# Designing a minibinder for an archaeal bis(5'-nucleosyl)-tetraphosphatase

The target is the asymmetrical bis(5'-nucleosyl)-tetraphosphatase of a Candidatus Woesearchaeota archaeon, or possibly one domain of it.

Target sequence: MVKQVSSGAIIFNENNERKYLLLLKGKYFEFVKGYIEEGESEKETVKREVGEETGITEMEFVNGFREIYTFAYKWNGKLIFREVILYLIKTKIEQVNISYEHDSFKWLTYQEALNIISFKNMKEILTKANNYLDNSLNKYI

Starting binder, 75 residues: MDIYQITYDEENNQLKLDAPNGGEFVIDLNENPEGRIVEKMIEFFRSEGVELTDEDIEAIREFVQRLLARIKAAQ

Predicted starting complex, target first:
């Protein structure tokens, strides 16, 4: 069986209030992701896909955040299980140049992003990311 | 295209399957060995109108095996 493993990222900035980047594909907003190519690490895939899909090339991985979600669908008569490994990245760049694969993008606050995401598991991972960032506050050290 | 969401709930040791139009199907991993988990996933997809070939059933089995291996490694 061929693994269907992708890597991607929840991208945020804190240039003012914290905002998350979501990309519209068809009728669904999603995080940046793509298949891991032969010889690539997960983080190499993230850097490549973020650059290709958004034009963002300056990013900082948030240490300790790595989450996995799975979805299934039929494609060309076959049931595909696709695992997506998500990292959390910070950028100061707000300029987004979407690829032809997406229709538009939005920078959204946490609550706004929860409202427009359709999939329960994506909402759950966004919540984990937001809580992780809030709990990472430097408490007096 | 219909997308089915699969979530492992570590706190309750449950596999949650969410259909595109609502409806959550829950498999308790404490009460179901590997073969029963596979059977319940087959039941879920068939109840959603998904035609499953022998190849698809093997894909389900392989997914369950990977899931259980990941859970065991995290213990």
């Amino acid at each position: 069986m061929v693994k269907q493993v992708s890597s991607g990222a929840i991208i945020f900035n804190e240039n003012n209030e914290r905002k998350y980047l979501l990309l519209l594909k068809g009728k669904y907003f999603e995080f940046v992701k793509g298949y891991i190519e032969e010889g690539e690490s997960e983080k190499e895939t993230v850097k490549r896909e973020v650059g290709e899909e958004t034009g963002i090339t300056e990013m900082e991985f948030v240490n300790g955040f790595r989450e996995i979600y799975t979805f299934a669908y039929k494609w060309n008569g076959k049931l595909i299980f696709r695992e997506v490994i998500l990292y959390l990245i910070k950028t100061k760049i707000e300029q987004v140049n979407i690829s032809y694969e997406h229709d538009s993008f939005k920078w959204l606050t946490y609550q706004e992003a929860l409202n427009i995401i359709s999939f329960k598991n994506m909402k759950e991972i966004l919540t984990k990311a937001n809580n992780y960032l809030d709990n990472s506050l430097n408490k007096y050290i | 295209m219909d997308i089915y969401q699969i979530t492992y709930d570590e706190e309750n040791n449950q596999l949650k399957l969410d259909a595109p139009n609502g409806g959550e199907f829950v498999i308790d991993l404490n009460e179901n060995p590997e073969g029963r988990i596979v059977e319940k996933m087959i039941e879920f997809f068939r109840s959603e109108g998904v035609e499953l070939t022998d190849e698809d059933i093997e894909a389900i089995r392989e997914f369950v095996q990977r899931l259980l291996a990941r859970i065991k490694a995290a213990q």

The site spans the target's strands from I68 to E83 and a neighboring loop and helix around F119 to N121. The binder pairs its first strand with target T70 and A72 and rests its helices against L79 and F81. Nothing here is measured: every structure and outcome is a prediction.

Each candidate adds one mutation to the incumbent, the best binder so far.

## D to Y at position 56

Q: What happens when D becomes Y at position 56, in the binder's second helix?

A: The candidate ranks lower and is dropped. The aspartate forms a salt bridge with target K74 and a hydrogen bond to the L79 backbone. Tyrosine packs against K74, G77, K78 and L79 but makes neither bond, and binder V50 and E51 lose hold of K74. The added packing apparently cannot replace these interactions.

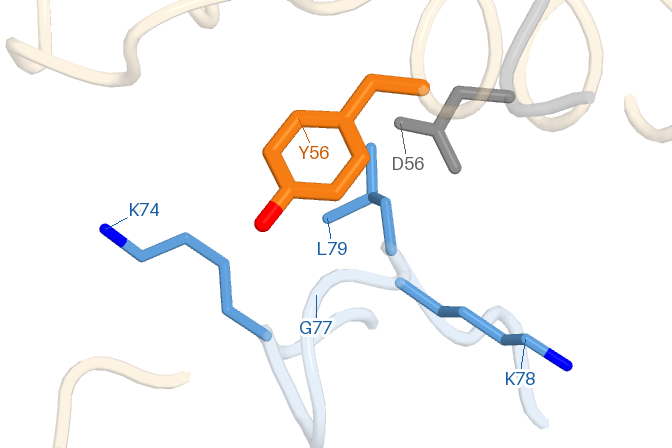
D to Y at position 56 beside K74, G77, K78 and L79, with the old side chain gray, the new one orange and target residues blue. Dashes in these pictures mark polar contacts in a single prediction; a bond that most other predictions lack is treated as absent in the text.

## R to K at position 70

Q: How does R to K at position 70, later in that helix, compare?

A: It ranks level with the incumbent, which stays. Lysine keeps the positive charge and the salt bridge to target E83. Binder R66 loses its own bridge to E83, at no evident cost.

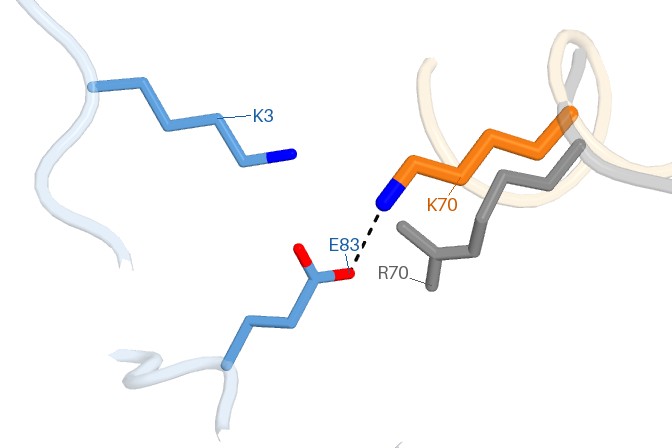
R to K at position 70, with target K3 and E83.

## E to R at position 55

Q: What does reversing a charge in the second helix, E to R at position 55, do?

A: Predicted binding hardly moves, and E stays. The salt bridge to target K78 disappears, but arginine still packs on K78 and adds a hydrogen bond to the L79 backbone. Either the exchange is even or the bridge matters little.

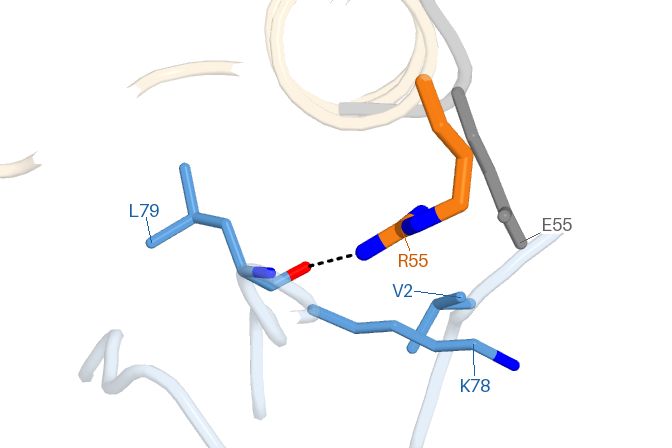
E to R at position 55, with target V2, K78 and L79.

## M to R at position 41

Q: How does M to R at position 41, in the binder's first helix, fare?

A: It comes out far behind in the prediction and is discarded. Methionine lies against target F81, whereas the arginine candidate has no reliable modelled placement, so its contacts cannot be read. A charge may be hard to accommodate among these nonpolar side chains, or may disturb the binder's fold.

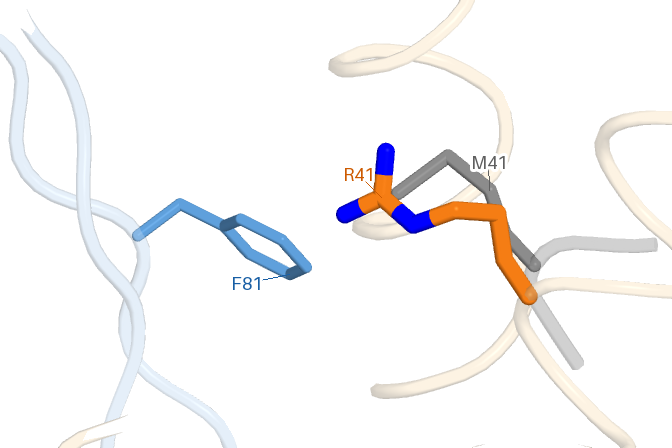
M to R at position 41, with target F81.

## F to R at position 63

Q: What follows from F to R at position 63, in the second helix?

A: The ranking is about the same, so F remains. Phenylalanine packs on target T70 and F81. Arginine gives up T70, keeps F81 and forms a salt bridge with E83, while binder A59 slips off F81. Having an acidic partner within reach may make the charge tolerable here.

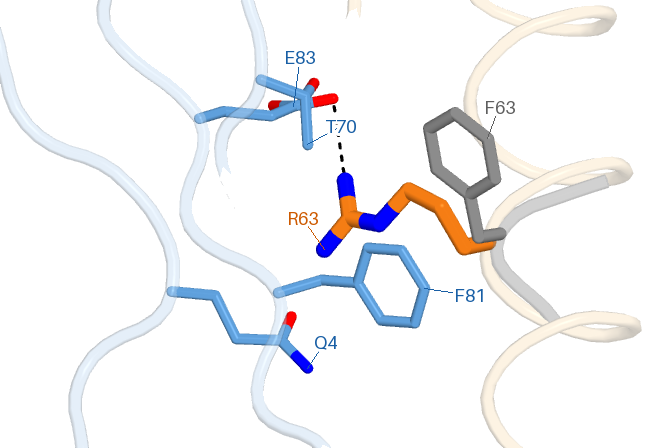
F to R at position 63, with target Q4, T70, F81 and E83.

## L to N at position 52

Q: Does L to N at position 52, in the loop between the binder's helices, matter?

A: The mutation is computed to be neutral and is not kept. Both side chains only graze target L79, so there is little packing for a polar replacement to spoil.

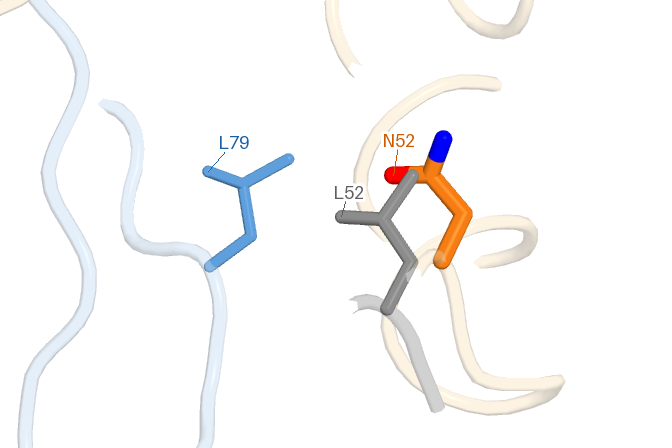
L to N at position 52, with target L79.

## E to S at position 62

Q: What about E to S at position 62, in the second helix?

A: The candidate ties with the incumbent, which stands. Neither residue has a consistent contact with the target, which probably explains why removing the charge does so little.

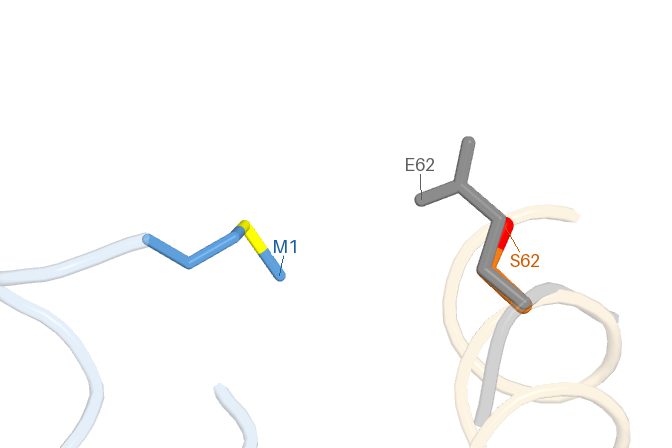
E to S at position 62, with target M1.

## P to A at position 20

Q: What is the effect of P to A at position 20, in the loop after the binder's second strand?

A: It is predicted to strengthen binding, and the candidate becomes the incumbent. Proline makes no lasting target contact, while alanine nestles against target Y28 and F119. Binder I3 also reaches Y28, and binder Q5 and T7 reach Y69, although some contacts fade, including binder R66's bridge to E83. Proline's ring restricts the backbone, so removing it may let the loop settle against the aromatic residues.

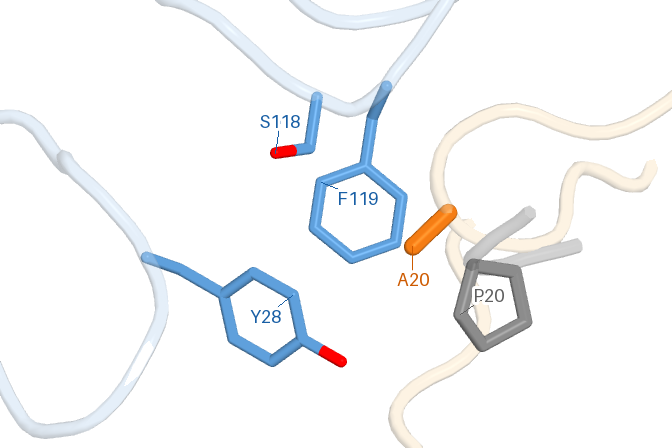
P to A at position 20, with the old binder laid onto the new pose beside target Y28, S118 and F119.

## F to Y at position 63

Q: With A20 in place, how does F to Y at position 63 rank?

A: About equally, and F is retained. Tyrosine preserves the packing on target T70 and F81 and adds a hydrogen bond to T70. Such a bond can yield little when it merely replaces bonds to water.

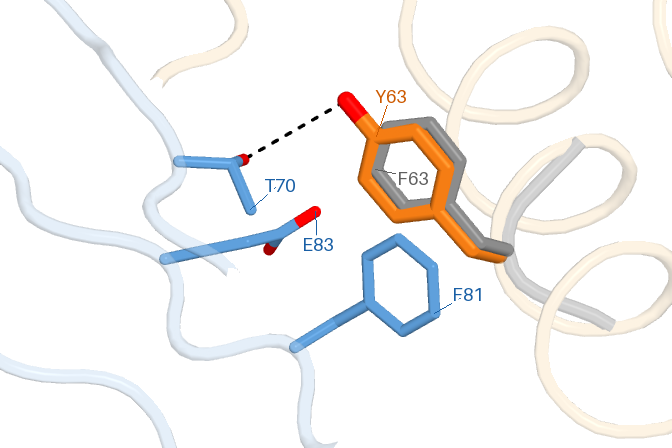
F to Y at position 63, with target T70, F81 and E83.

## L to M at position 52

Q: What does L to M at position 52 do in the loop between the helices?

A: It leaves predicted affinity much as it was and is set aside. Methionine only brushes target L79, as leucine and asparagine do. Elsewhere, binder T7 gains a hydrogen bond to target N121 without lifting the ranking.

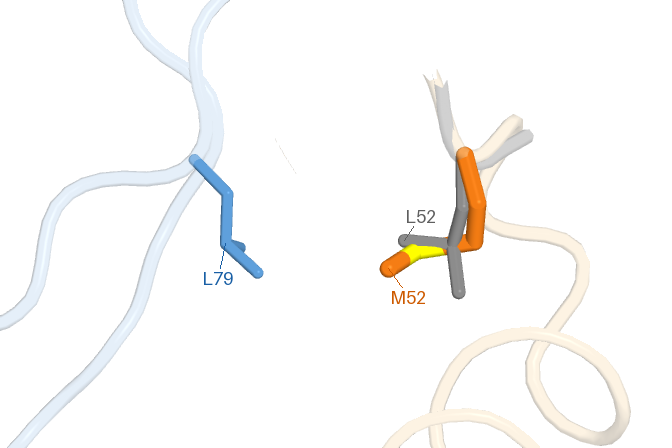
L to M at position 52, with target L79.

## D to L at position 56

Q: How does the second helix take D to L at position 56?

A: The mutation is expected to reduce affinity sharply, so D stays. Leucine packs on target K78 and L79 but cannot make the K74 salt bridge or the L79 backbone hydrogen bond. Binder V50 and E51 again lose K74, and binder F45 loses target A72. Together with the tyrosine result, this suggests that aspartate's polar bonds anchor the whole neighborhood.

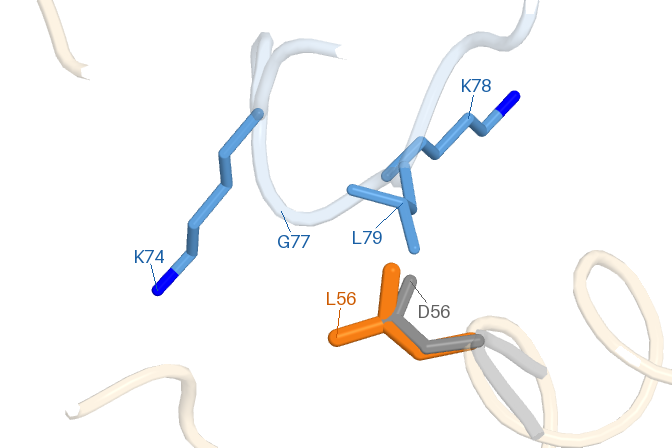
D to L at position 56, with target K74, G77, K78 and L79.

## E to K at position 51

Q: What comes of the charge reversal E to K at position 51, in the loop between the helices?

A: The two rank alike, and the incumbent is unchanged. This residue hydrogen-bonds to target K74 through its backbone, which lysine does just as glutamate does. The side chain's charge seems incidental.

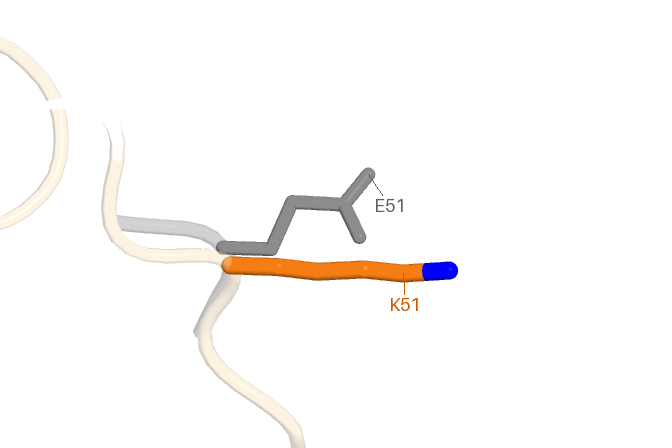
E to K at position 51, with no target residue near enough to be drawn.

## D to S at position 18

Q: How does D to S at position 18, in the binder's second strand, turn out?

A: It ranks higher and is carried forward with A20. Aspartate packs on target F119, K120 and N121 and bonds to the backbone of the latter two. Serine makes just a hydrogen bond to N121. Binder T7 now also bonds to N121, and binder Q5 trades a backbone hydrogen bond with it for packing. A small, neutral residue may be cheaper to bury, though the contacts alone do not explain the gain.

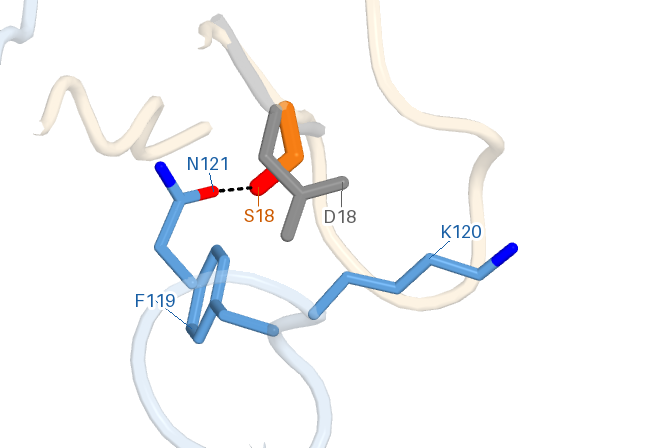
D to S at position 18, with target F119, K120 and N121.

## Q to I at position 5

Q: What happens with Q to I at position 5, in the binder's first strand?

A: The candidate comes out ahead in the prediction and takes over, keeping S18 and A20. Glutamine packs on target Y69, F119 and N121. Isoleucine retains these, adds F71 and M122, and bonds to N121 through its backbone. Binder I3 leaves F71, while binder D2 gains a salt bridge with target K27. A branched, nonpolar side chain probably suits both the strand and this largely hydrophobic pocket.

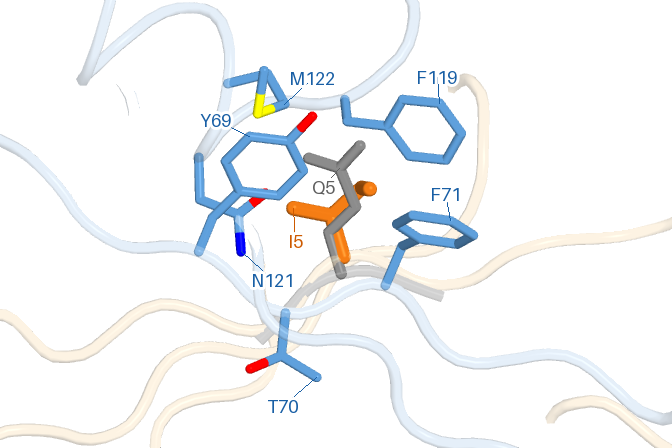
Q to I at position 5, with target Y69, T70, F71, F119, N121 and M122.

## R to E at position 70

Q: How does the second helix respond to R to E at position 70?

A: The mutation is computed to be roughly neutral, and R remains. Arginine packs on target I68 and pairs with E83, whereas glutamate puts a like charge beside E83. Binder R66 also ends up near the positive target K3. Water may screen these repulsions at the edge of the interface.

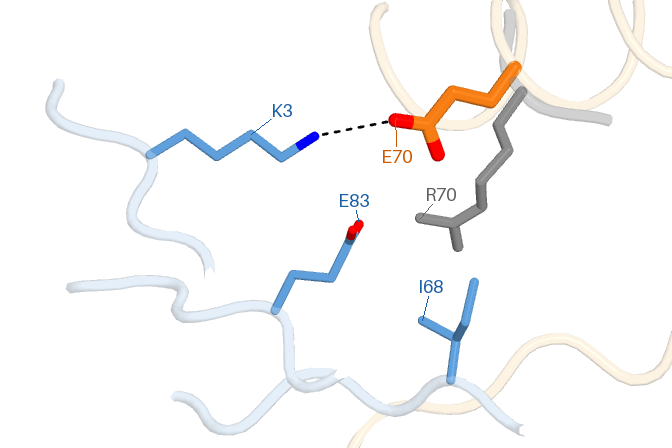
R to E at position 70, with target K3, I68 and E83.

## R to F at position 70

Q: And R to F at position 70?

A: It ranks on a par with the incumbent and is not adopted. Phenylalanine loses the bridge to target E83 and scarcely reaches I68. With positive, negative and aromatic residues all ranking alike, this position seems to contribute little.

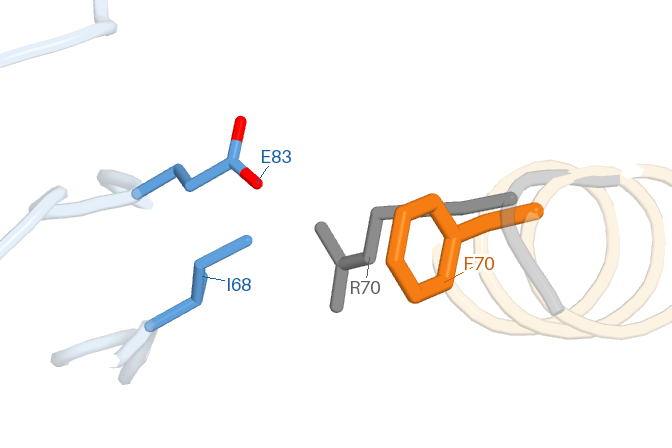
R to F at position 70, with target I68 and E83.

## E to D at position 55

Q: What does shortening a side chain in the second helix, E to D at position 55, do?

A: Predicted binding is essentially unchanged, so E stays. Aspartate loses both the packing and the salt bridge with target K78 and finds no regular partner. As with arginine here, the bridge appears dispensable.

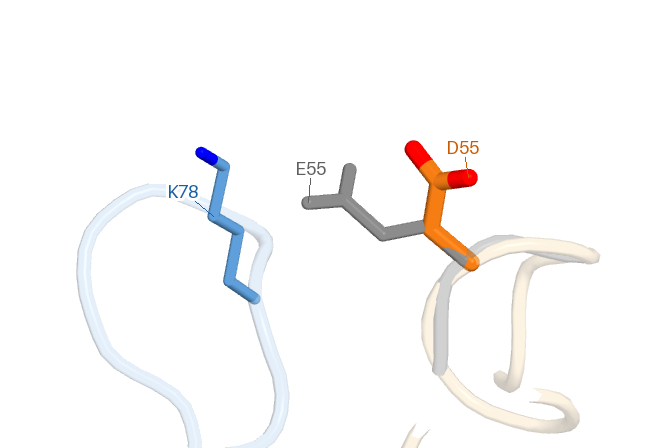
E to D at position 55, with target K78.

## R to Y at position 66

Q: Where does R to Y at position 66, in the second helix, land?

A: It draws level, and the incumbent holds. Arginine only skims target F81. Tyrosine packs on the target's M1 and E83 and hydrogen-bonds to E83, while binder A59 loses F81. The new contacts may be too peripheral to count.

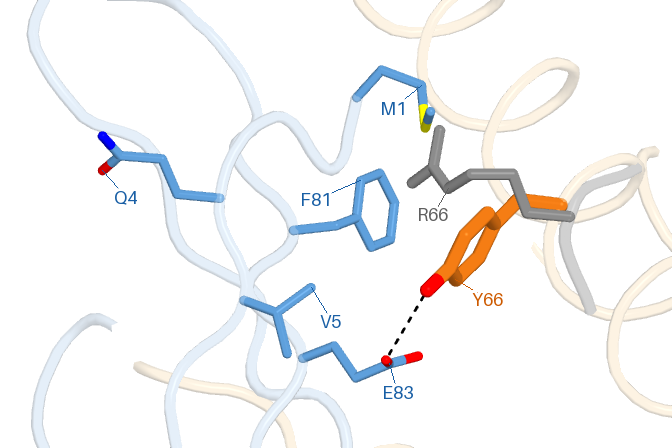
R to Y at position 66, with target M1, Q4, V5, F81 and E83.

## I to Q at position 6

Q: What is the result of I to Q at position 6, in the first strand?

A: The ranking barely shifts, and I is kept. Glutamine preserves the backbone pairing with target T70 and the packing on F81. It adds packing on T70, while binder Y4 stops packing on A72. The backbone probably does the main work here.

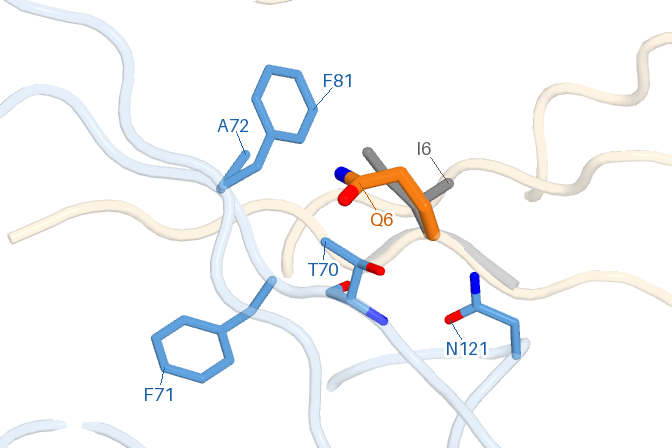
I to Q at position 6, with target T70, F71, A72, F81 and N121.

## The resulting design

The best design combines P to A at position 20, D to S at position 18 and Q to I at position 5. It ranks far higher than the start, and its interface is predicted with confidence.

Final sequence: MDIYIITYDEENNQLKLSAANGGEFVIDLNENPEGRIVEKMIEFFRSEGVELTDEDIEAIREFVQRLLARIKAAQ

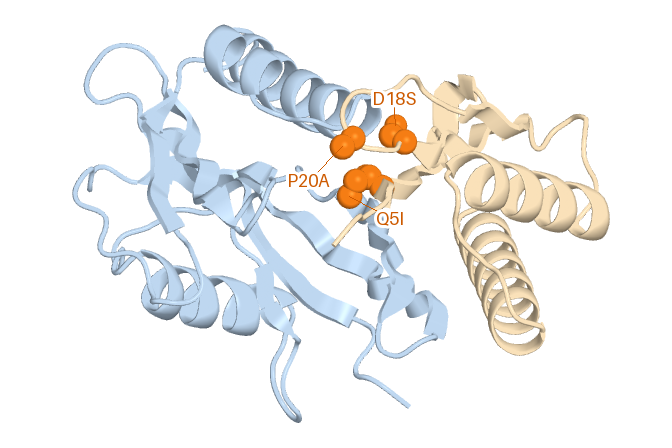
The final complex, with the target pale blue, the binder pale orange and side chains that differ from the start as orange spheres.

## What this target wants from a binder

The predictions favor a binder strand whose positions 4 and 6 pair with the backbone of target A72 and T70. Beside it, they favor a branched hydrophobic residue at position 5, reaching target Y69, F71, F119 and M122. Small residues suit the adjoining surface: serine rather than aspartate at 18, by N121, and alanine rather than proline at 20, against Y28 and F119.

On the helical side, binder M41, F45, I60 and F63 cover target F81, though of these only 41 and 63 are tested. The predictions favor keeping methionine at 41 and avoiding arginine there, while 63 accepts phenylalanine, tyrosine or arginine. They also favor aspartate at 56, bonded to target K74 and the L79 backbone, over tyrosine and especially leucine.

Binder positions 51, 52, 55, 62, 66 and 70 tolerate the substitutions tried without gaining from them. Salt bridges to target K78 and E83 appear optional, so the predictions favor protecting the K74 anchor and fitting closely around F119 and N121.